The L subunit of bacterial dihydroxyacetone kinase poses a problem of mixed chemistry: the site combines greasy helical surface with glycine-rich loops and several arginines. An 81-residue helical minibinder has to accommodate all three.

Target: MGRAGEHSRTPMGMLISMPELSTQLVSTWLKDYADVINENTNYLTDLDRQIGDADHGSNMSRGMAAVAALDPTTFPDAPALLKKAGMTLVSTVGGASGPLYGTFFLRLGTSLPAAGQLDAAALAAAMKAGLDGIVARGKASLGDKTLVDCLSSAVDAAQKAANEGKSFAEALAAASKGADEGRDATVDMIARRGRASYLGERSKGHLDPGAASMAMLIDSAARTLA

Starting binder: MKSEEEKNLIIAIKLYKKALKKYEENKNSDEKLKNVLKDDFQKYEMLVKEMWEDYSKKEGIEDNEEIYEKIIKKYFKKLKD

Predicted complex (target, then binder):
Amino acid sequence: MGRAGEHSRTPMGMLISMPELSTQLVSTWLKDYADVINENTNYLTDLDRQIGDADHGSNMSRGMAAVAALDPTTFPDAPALLKKAGMTLVSTVGGASGPLYGTFFLRLGTSLPAAGQLDAAALAAAMKAGLDGIVARGKASLGDKTLVDCLSSAVDAAQKAANEGKSFAEALAAASKGADEGRDATVDMIARRGRASYLGERSKGHLDPGAASMAMLIDSAARTLA
Amino acid sequence: MKSEEEKNLIIAIKLYKKALKKYEENKNSDEKLKNVLKDDFQKYEMLVKEMWEDYSKKEGIEDNEEIYEKIIKKYFKKLKD
Repeated sequence: MGRAGEHSRTPMGMLISMPELSTQLVSTWLKDYADVINENTNYLTDLDRQIGDADHGSNMSRGMAAVAALDPTTFPDAPALLKKAGMTLVSTVGGASGPLYGTFFLRLGTSLPAAGQLDAAALAAAMKAGLDGIVARGKASLGDKTLVDCLSSAVDAAQKAANEGKSFAEALAAASKGADEGRDATVDMIARRGRASYLGERSKGHLDPGAASMAMLIDSAARTLA
Repeated sequence: MKSEEEKNLIIAIKLYKKALKKYEENKNSDEKLKNVLKDDFQKYEMLVKEMWEDYSKKEGIEDNEEIYEKIIKKYFKKLKD
């Protein structure tokens, strides 16, 4: 038997795909991201060694291992799981990344509805809420060479897709492409925040480790939630 | 017994206390280290305020500065033990 809603017969043909964001689907996303971080721990640490203190990979791996251990069946809805993931990261990830990544998930949890299906507009609004929280807490601006450069590009892409009437899946794919572009744009920036800023012009030419890990997060979402 | 909102507030206060202590222990360090540590405890202070908003909403407590300071001070003292 083929998959439900087989394409040759479109009984839902007048409906745009509107996935329901369950605790299990969020858990799948978080576990996939934990695997990506674990597989790339040395890469992220090497990026961080060049402009930081060489601990981004290990910090994120520790935090995401704790997040991946959360049992989705113990949460009433996806917002509750996301908020717990946020507080888990705050508690377990060292350095500046803990509060920033924690804030991202807390704001996703606060912004997403407890029930019902998600569309591209809800996705874009939730990502924007996450970005705004990180900006407020990190005091970063575009061009400062941080994860904000990645996430801001992803949010812009998701908002554009939503404004064009694209589906949830299409908005996530656009967000992932925007994240990759924003991440890559950090290479030519001179760091103005965090420990990397002490290098001045020597930070130029090195990809920001926080932008790299944020792009991995959004790519994981595009692969697992869509 | 404790709600998730209260547990989260307690966690945030603990992290804030730790970051503030680290800043105070290093106030005589070079300016770069001092500024990094200051940014750190300010991030956690903002997290305390955010968790307070969730907690006050959950408990039906009025969200104003005087009540915030009274309740946060109570937890701050309690967690020193």

Every structure and outcome here is computed, and nothing is measured. Edited residues are always the binder's.

## Round 1

Problem: Lys32 rests on target Tyr198, and Asp39 has no steady partner. Is Lys32→Gln/Asp39→Glu predicted to make binding less effective?

Solution: No, about equally effective, so the start remains the current lead. Gln32 keeps the tyrosine contact, and Glu39 hydrogen-bonds to the backbone of target Gly194 without evident benefit.

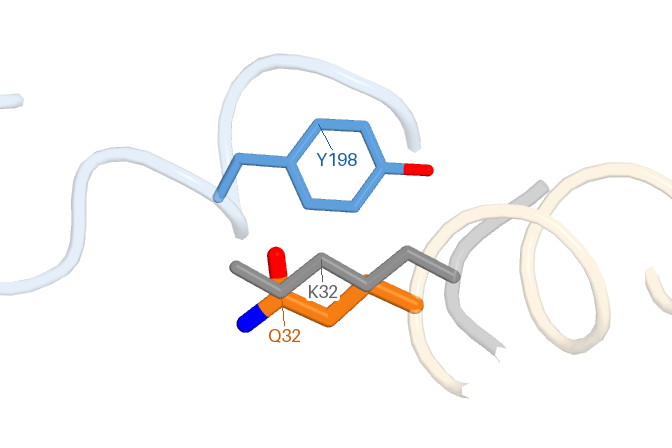
Lys32→Gln beside target Tyr198, with old side chains gray, new ones orange and target residues blue. Each close-up shows one of several predicted models, with close polar atoms joined by dashes; the description keeps to bonds found in a majority of the models.

## Round 2

Problem: Asn8 touches target Met87, and Lys32 target Tyr198. Claim: Asn8→Thr/Lys32→Leu leaves predicted binding about equal. True or false?

Solution: False; modelled binding is worse, and the edits are dropped. Both contacts survive, so the interface offers no clear explanation.

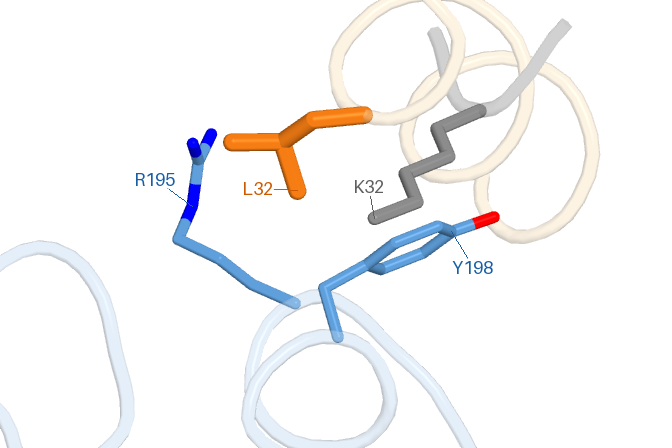
Lys32→Leu with target Arg195 and Tyr198.

## Round 3

Problem: Lys32 meets target Tyr198, Tyr44 target Pro99, and Met46 target Ala136 and Arg137. Could Lys32→Trp/Tyr44→Trp/Met46→Gln boost predicted binding?

Solution: No, it likely reduces binding sharply and is discarded. The binder cannot be placed reliably. Tryptophan's bulk or glutamine's polarity could be responsible.

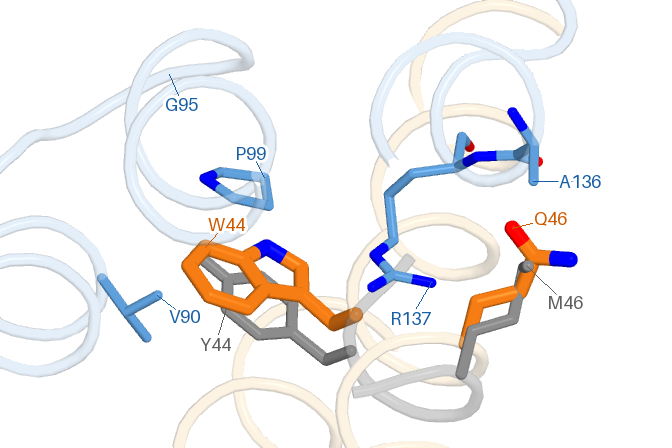
Met46→Gln and Tyr44→Trp near target Val90, Pro99 and Arg137.

## Round 4

Problem: Lys32 lies against target Tyr198, while Leu79, in a loop, has no lasting target contact. Does Lys32→Ala/Leu79→Val raise, lower or preserve predicted binding?

Solution: It roughly preserves it, and the current lead stands. Even alanine reaches Tyr198, suggesting that lysine's length and charge are dispensable. Val79 stays off the interface.

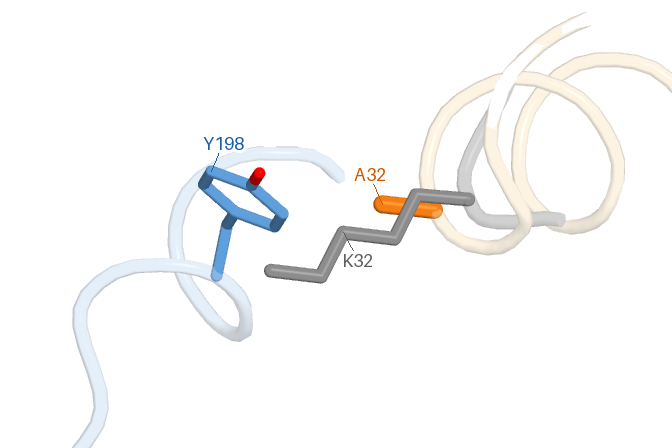
Lys32→Ala beside target Tyr198.

## Round 5

Problem: Val36 touches target Arg195 and Tyr198, Tyr44 target Pro99, and Met46 target Ala136 and Arg137. What's the predicted verdict on Val36→Met/Tyr44→Ser/Met46→Leu?

Solution: Unfavorable: much weaker binding, so nothing carries forward. No dependable binding position emerges. As in round 3, positions 44 and 46 change together, hinting that at least one matters.

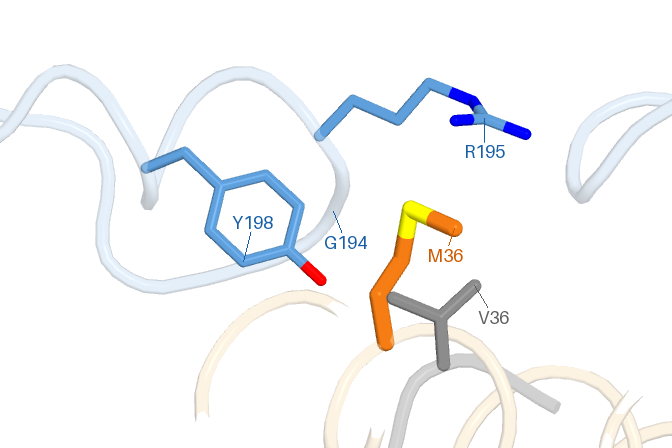
Val36→Met with target Gly194, Arg195 and Tyr198.

## Round 6

Problem: Lys32 leans on target Tyr198, and Asp39 lacks a stable contact. Does Lys32→Arg/Asp39→Thr render the binder less effective in the model?

Solution: Yes, predicted binding falls, and the current lead stays. Arg32 keeps Tyr198 and adds a backbone hydrogen bond to it, but Thr39 finds no partner and binder Lys43 leaves target Pro99. Removing an acid near an arginine-bearing loop may hurt.

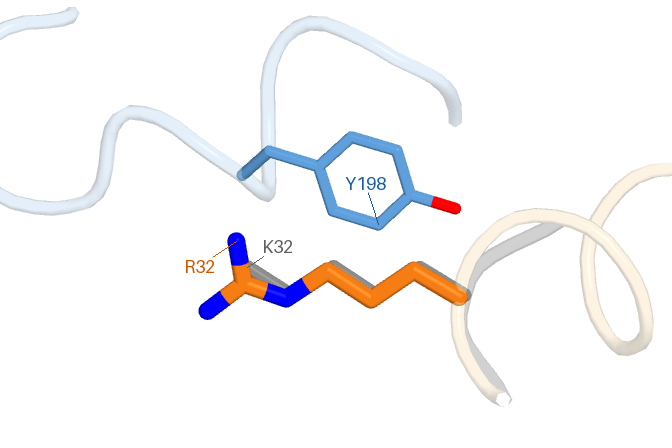
Lys32→Arg beside target Tyr198.

## Round 7

Problem: Asn8 contacts target Met87, Val36 target Arg195 and Tyr198, and Leu47 target Val90. Claim: the Asn8→Leu/Val36→Leu/Leu47→Trp variant and the current lead are expected to bind about equally. True or false?

Solution: False; the variant is predicted to bind far worse and is set aside. Its placement is uncertain. Tryptophan may crowd the surface around Val90, though no edit is tested alone.

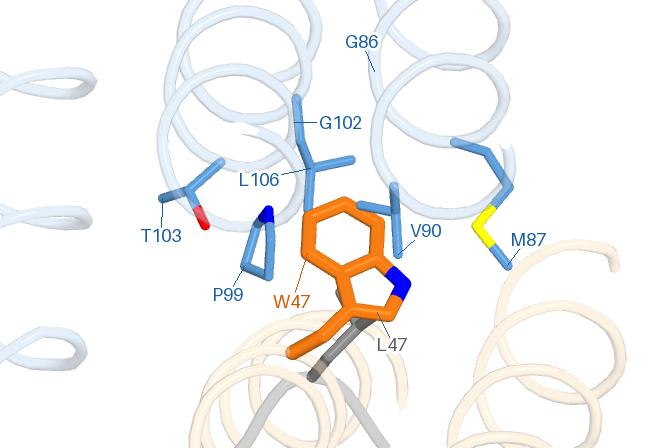
Leu47→Trp among target Met87, Val90, Thr103 and Leu106.

## Round 8

Problem: Ile11 sits on target Met87, Lys32 on target Tyr198, and Tyr44 on target Pro99. Could Ile11→Leu/Lys32→Arg/Tyr44→Asp strengthen modelled binding?

Solution: No, it likely weakens binding greatly and is rejected. Leu11 and Arg32 keep their partners, and binder Asn35 gains a hydrogen bond to Tyr198, but Asp44 only grazes Pro99. A small acid is plausibly a poor substitute for a ring against proline.

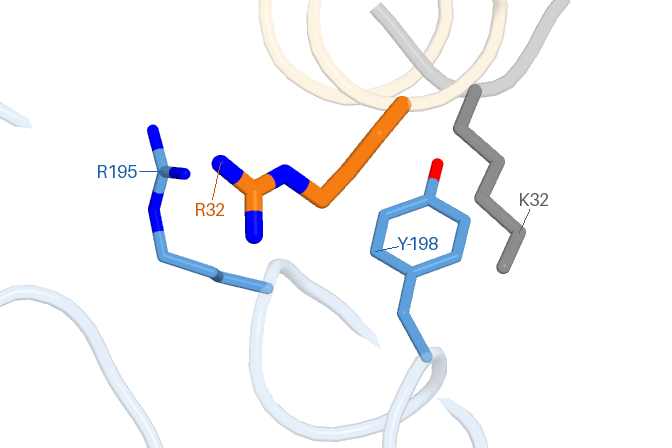
Lys32→Arg with target Arg195 and Tyr198.

## Round 9

Problem: Lys43 lies against target Pro99 and Arg137, and Asp54 makes no steady target contact. Does Lys43→Ala/Asp54→Leu raise, lower or preserve computed binding?

Solution: It raises it greatly, and this becomes the current lead. Ala43 nestles against target Ala96 and Pro99, while Leu54 still has no steady partner. Binder Asp39 and Asp40 now reach target Gly194 and Gly95, respectively, and Lys32 hydrogen-bonds to the backbone of target Gly52. Removing a long cation beside Arg137 probably lets the helix settle closer, though Leu54 may contribute.

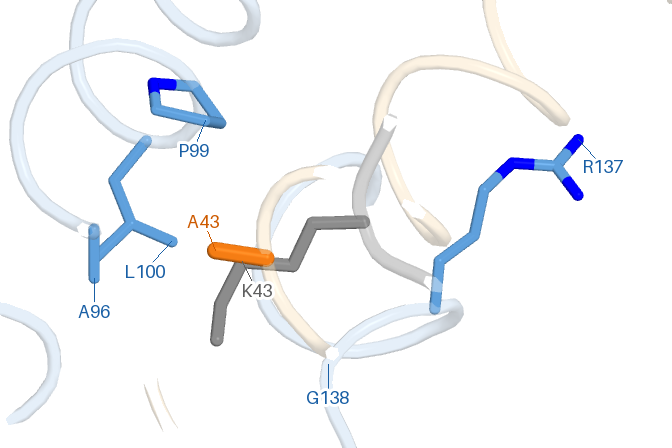
Lys43→Ala among target Ala96, Pro99 and Arg137.

## Round 10

Problem: Asp40 touches target Gly95, hydrogen-bonds to the Ala96 backbone and pairs with Arg195. Met46 now nests among target Pro99, Leu100, Ile134, Arg137 and Gly138. What's the computed verdict on Asp40→Lys/Met46→Arg?

Solution: Unfavorable: far weaker predicted binding, and both edits are dropped. Lys40 retains only Gly95, and Arg46 only Arg137. Added positive charge probably suits neither the nearby arginines nor the largely nonpolar pocket.

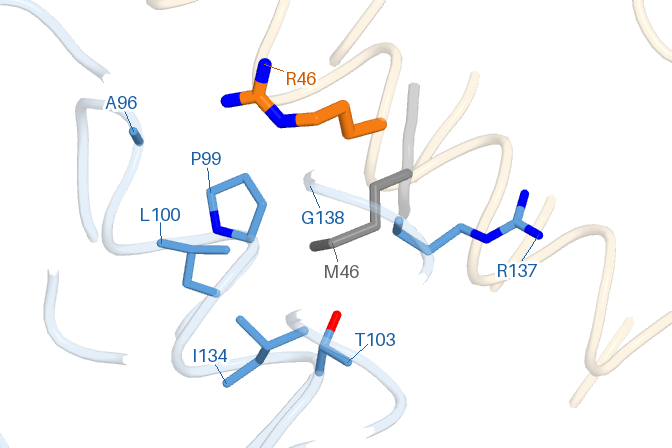
Met46→Arg with target Pro99, Leu100, Ile134 and Arg137.

## Round 11

Problem: Lys32 contacts target Gly52 and Tyr198, and Met46 fills the pocket by target Leu100 and Ile134. Is Lys32→Ser/Met46→Phe expected to make binding less effective?

Solution: Yes, much less, so the current lead holds. Ser32 merely brushes target Arg195. Phe46 touches only target Gly133 and Arg137, and binder Glu53 loses its salt bridge to that arginine. A rigid ring may not fit where flexible methionine does.

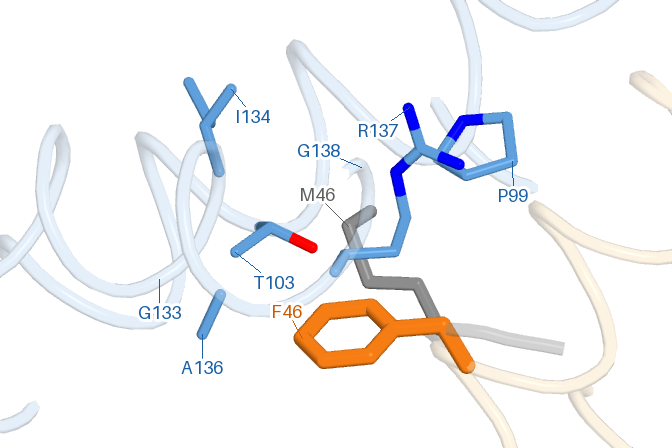
Met46→Phe near target Gly133, Ile134 and Arg137.

## Round 12

Problem: Lys32 meets target Gly52 and Tyr198, Val36 target Arg195, and Asp39 target Gly194. Claim: Lys32→Ser/Val36→Asp/Asp39→His leaves predicted binding about equal. True or false?

Solution: True, and the current lead is retained. Ser32 hydrogen-bonds to Arg195 and His39 adds target Ala96, but Asp36 approaches the like-charged target Asp53, perhaps cancelling any gain. Serine's acceptability here points toward Phe46 as the trouble in round 11.

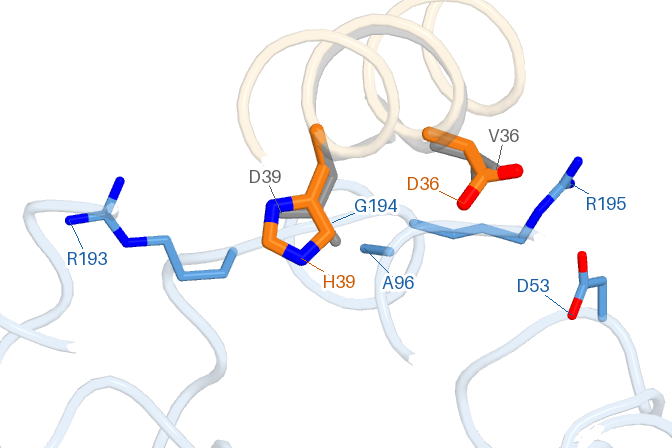
Asp39→His and Val36→Asp with target Asp53, Ala96, Gly194 and Arg195.

## Round 13

Problem: Lys32 contacts target Gly52 and Tyr198, and Asn35 hydrogen-bonds to target Ser197. Glu50 touches target Thr103 and forms salt bridges with Arg107 and Arg137. Could Lys32→Glu/Asn35→His/Glu50→Ile boost predicted binding?

Solution: Yes, it likely does, and this becomes the current lead. Glu32 pairs with target Arg195, His35 lies on Ser197 and Tyr198, and Ile50 covers Thr103, Gly133 and Arg137. Binder Asp39 and Gln42 engage target Arg193, and Leu54 reaches target Thr110. Better charge matching and nonpolar packing together may outweigh the lost salt bridges.

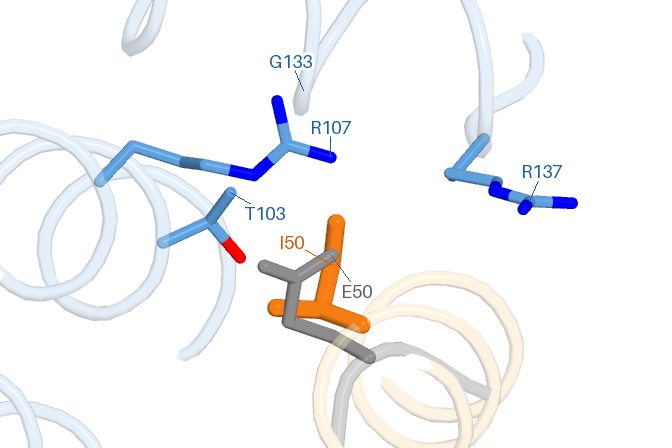
Glu50→Ile among target Thr103, Arg107, Gly133 and Arg137.

## Round 14

Problem: Val36 touches target Asp53 and Arg195, Met46 occupies its pocket, and Lys49 rests on target Arg137. Does Val36→Ser/Met46→Ile/Lys49→Tyr raise, lower or preserve modelled binding?

Solution: It roughly preserves it, so the edits are not kept. Ser36 makes only glancing contact, Tyr49 stays on Arg137, and Ile46 shifts to target Thr103, Ile134 and Lys139. Binder Glu45 gains a salt bridge to Lys139 while Asp63 loses one to Arg137, possibly an even trade.

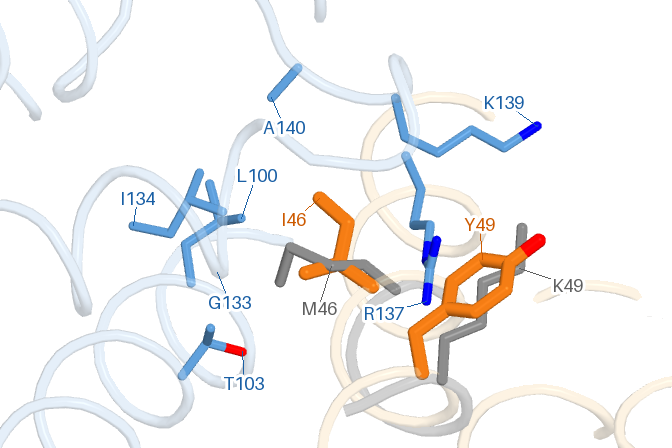
Met46→Ile and Lys49→Tyr near target Thr103, Ile134, Arg137 and Lys139.

## Round 15

Problem: Asp40 contacts target Gly95 and Ala96, Ala43 target Ala96 and Pro99, and Met51 target Met87 and Leu106. What's the predicted verdict on Asp40→Leu/Ala43→Tyr/Met51→Val?

Solution: Indifferent: no real change, and the current lead remains. Leu40 loses the hydrogen bond to Ala96 and Val51 scarcely reaches its partners, but Tyr43 adds target Leu100, perhaps compensating. Since tyrosine fits, lysine's drawback at 43 may be charge more than size.

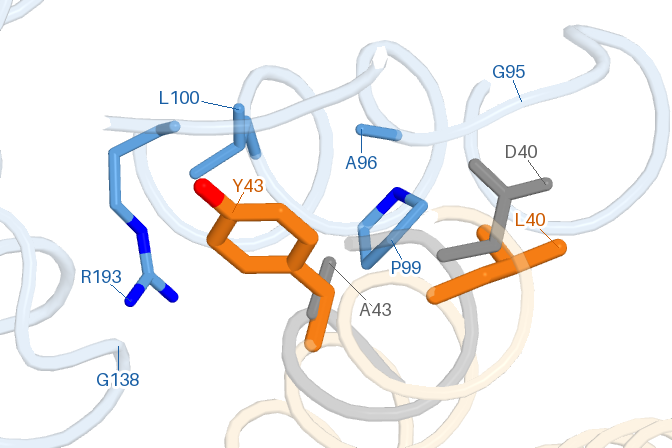
Ala43→Tyr and Asp40→Leu with target Gly95, Ala96, Pro99 and Leu100.

## What this target wants

The best design comes from round 13. It carries Lys32→Glu/Asn35→His/Lys43→Ala/Glu50→Ile/Asp54→Leu, has a confidently modelled interface, and is predicted to bind far better than the start.

Final binder: MKSEEEKNLIIAIKLYKKALKKYEENKNSDEELKHVLKDDFQAYEMLVKIMWELYSKKEGIEDNEEIYEKIIKKYFKKLKD

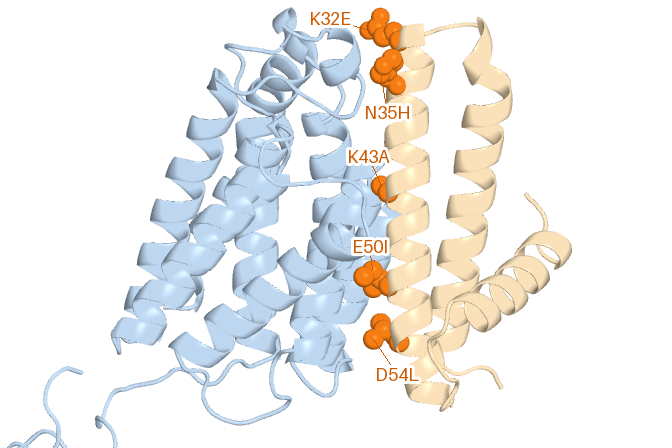
The final complex, with target pale blue, binder pale orange and side chains that differ from the start as orange spheres.

The predictions favor a second helix with an uncharged middle. That means alanine or tyrosine at binder position 43 and tyrosine at 44 against target Pro99, methionine or isoleucine at 46 by target Ile134, and aliphatic side chains at 47, 50, 51 and 54. From the first helix, Asn8 and Ile11 cover target Met87.

Acids are favored on either side: binder Glu32 and Asp39 face target Arg195 and Arg193, while Glu53 and Asp63 face target Arg137. Binder His35 lies on target Tyr198, and Asp40 bonds to the target backbone, although positions 32, 39 and 40 tolerate some neutral replacements.

The predictions discourage positive charge at 40, 43 and 46, replacing Tyr44, and large rings at 46 or 47. Because every edit comes with others, these preferences remain inferences.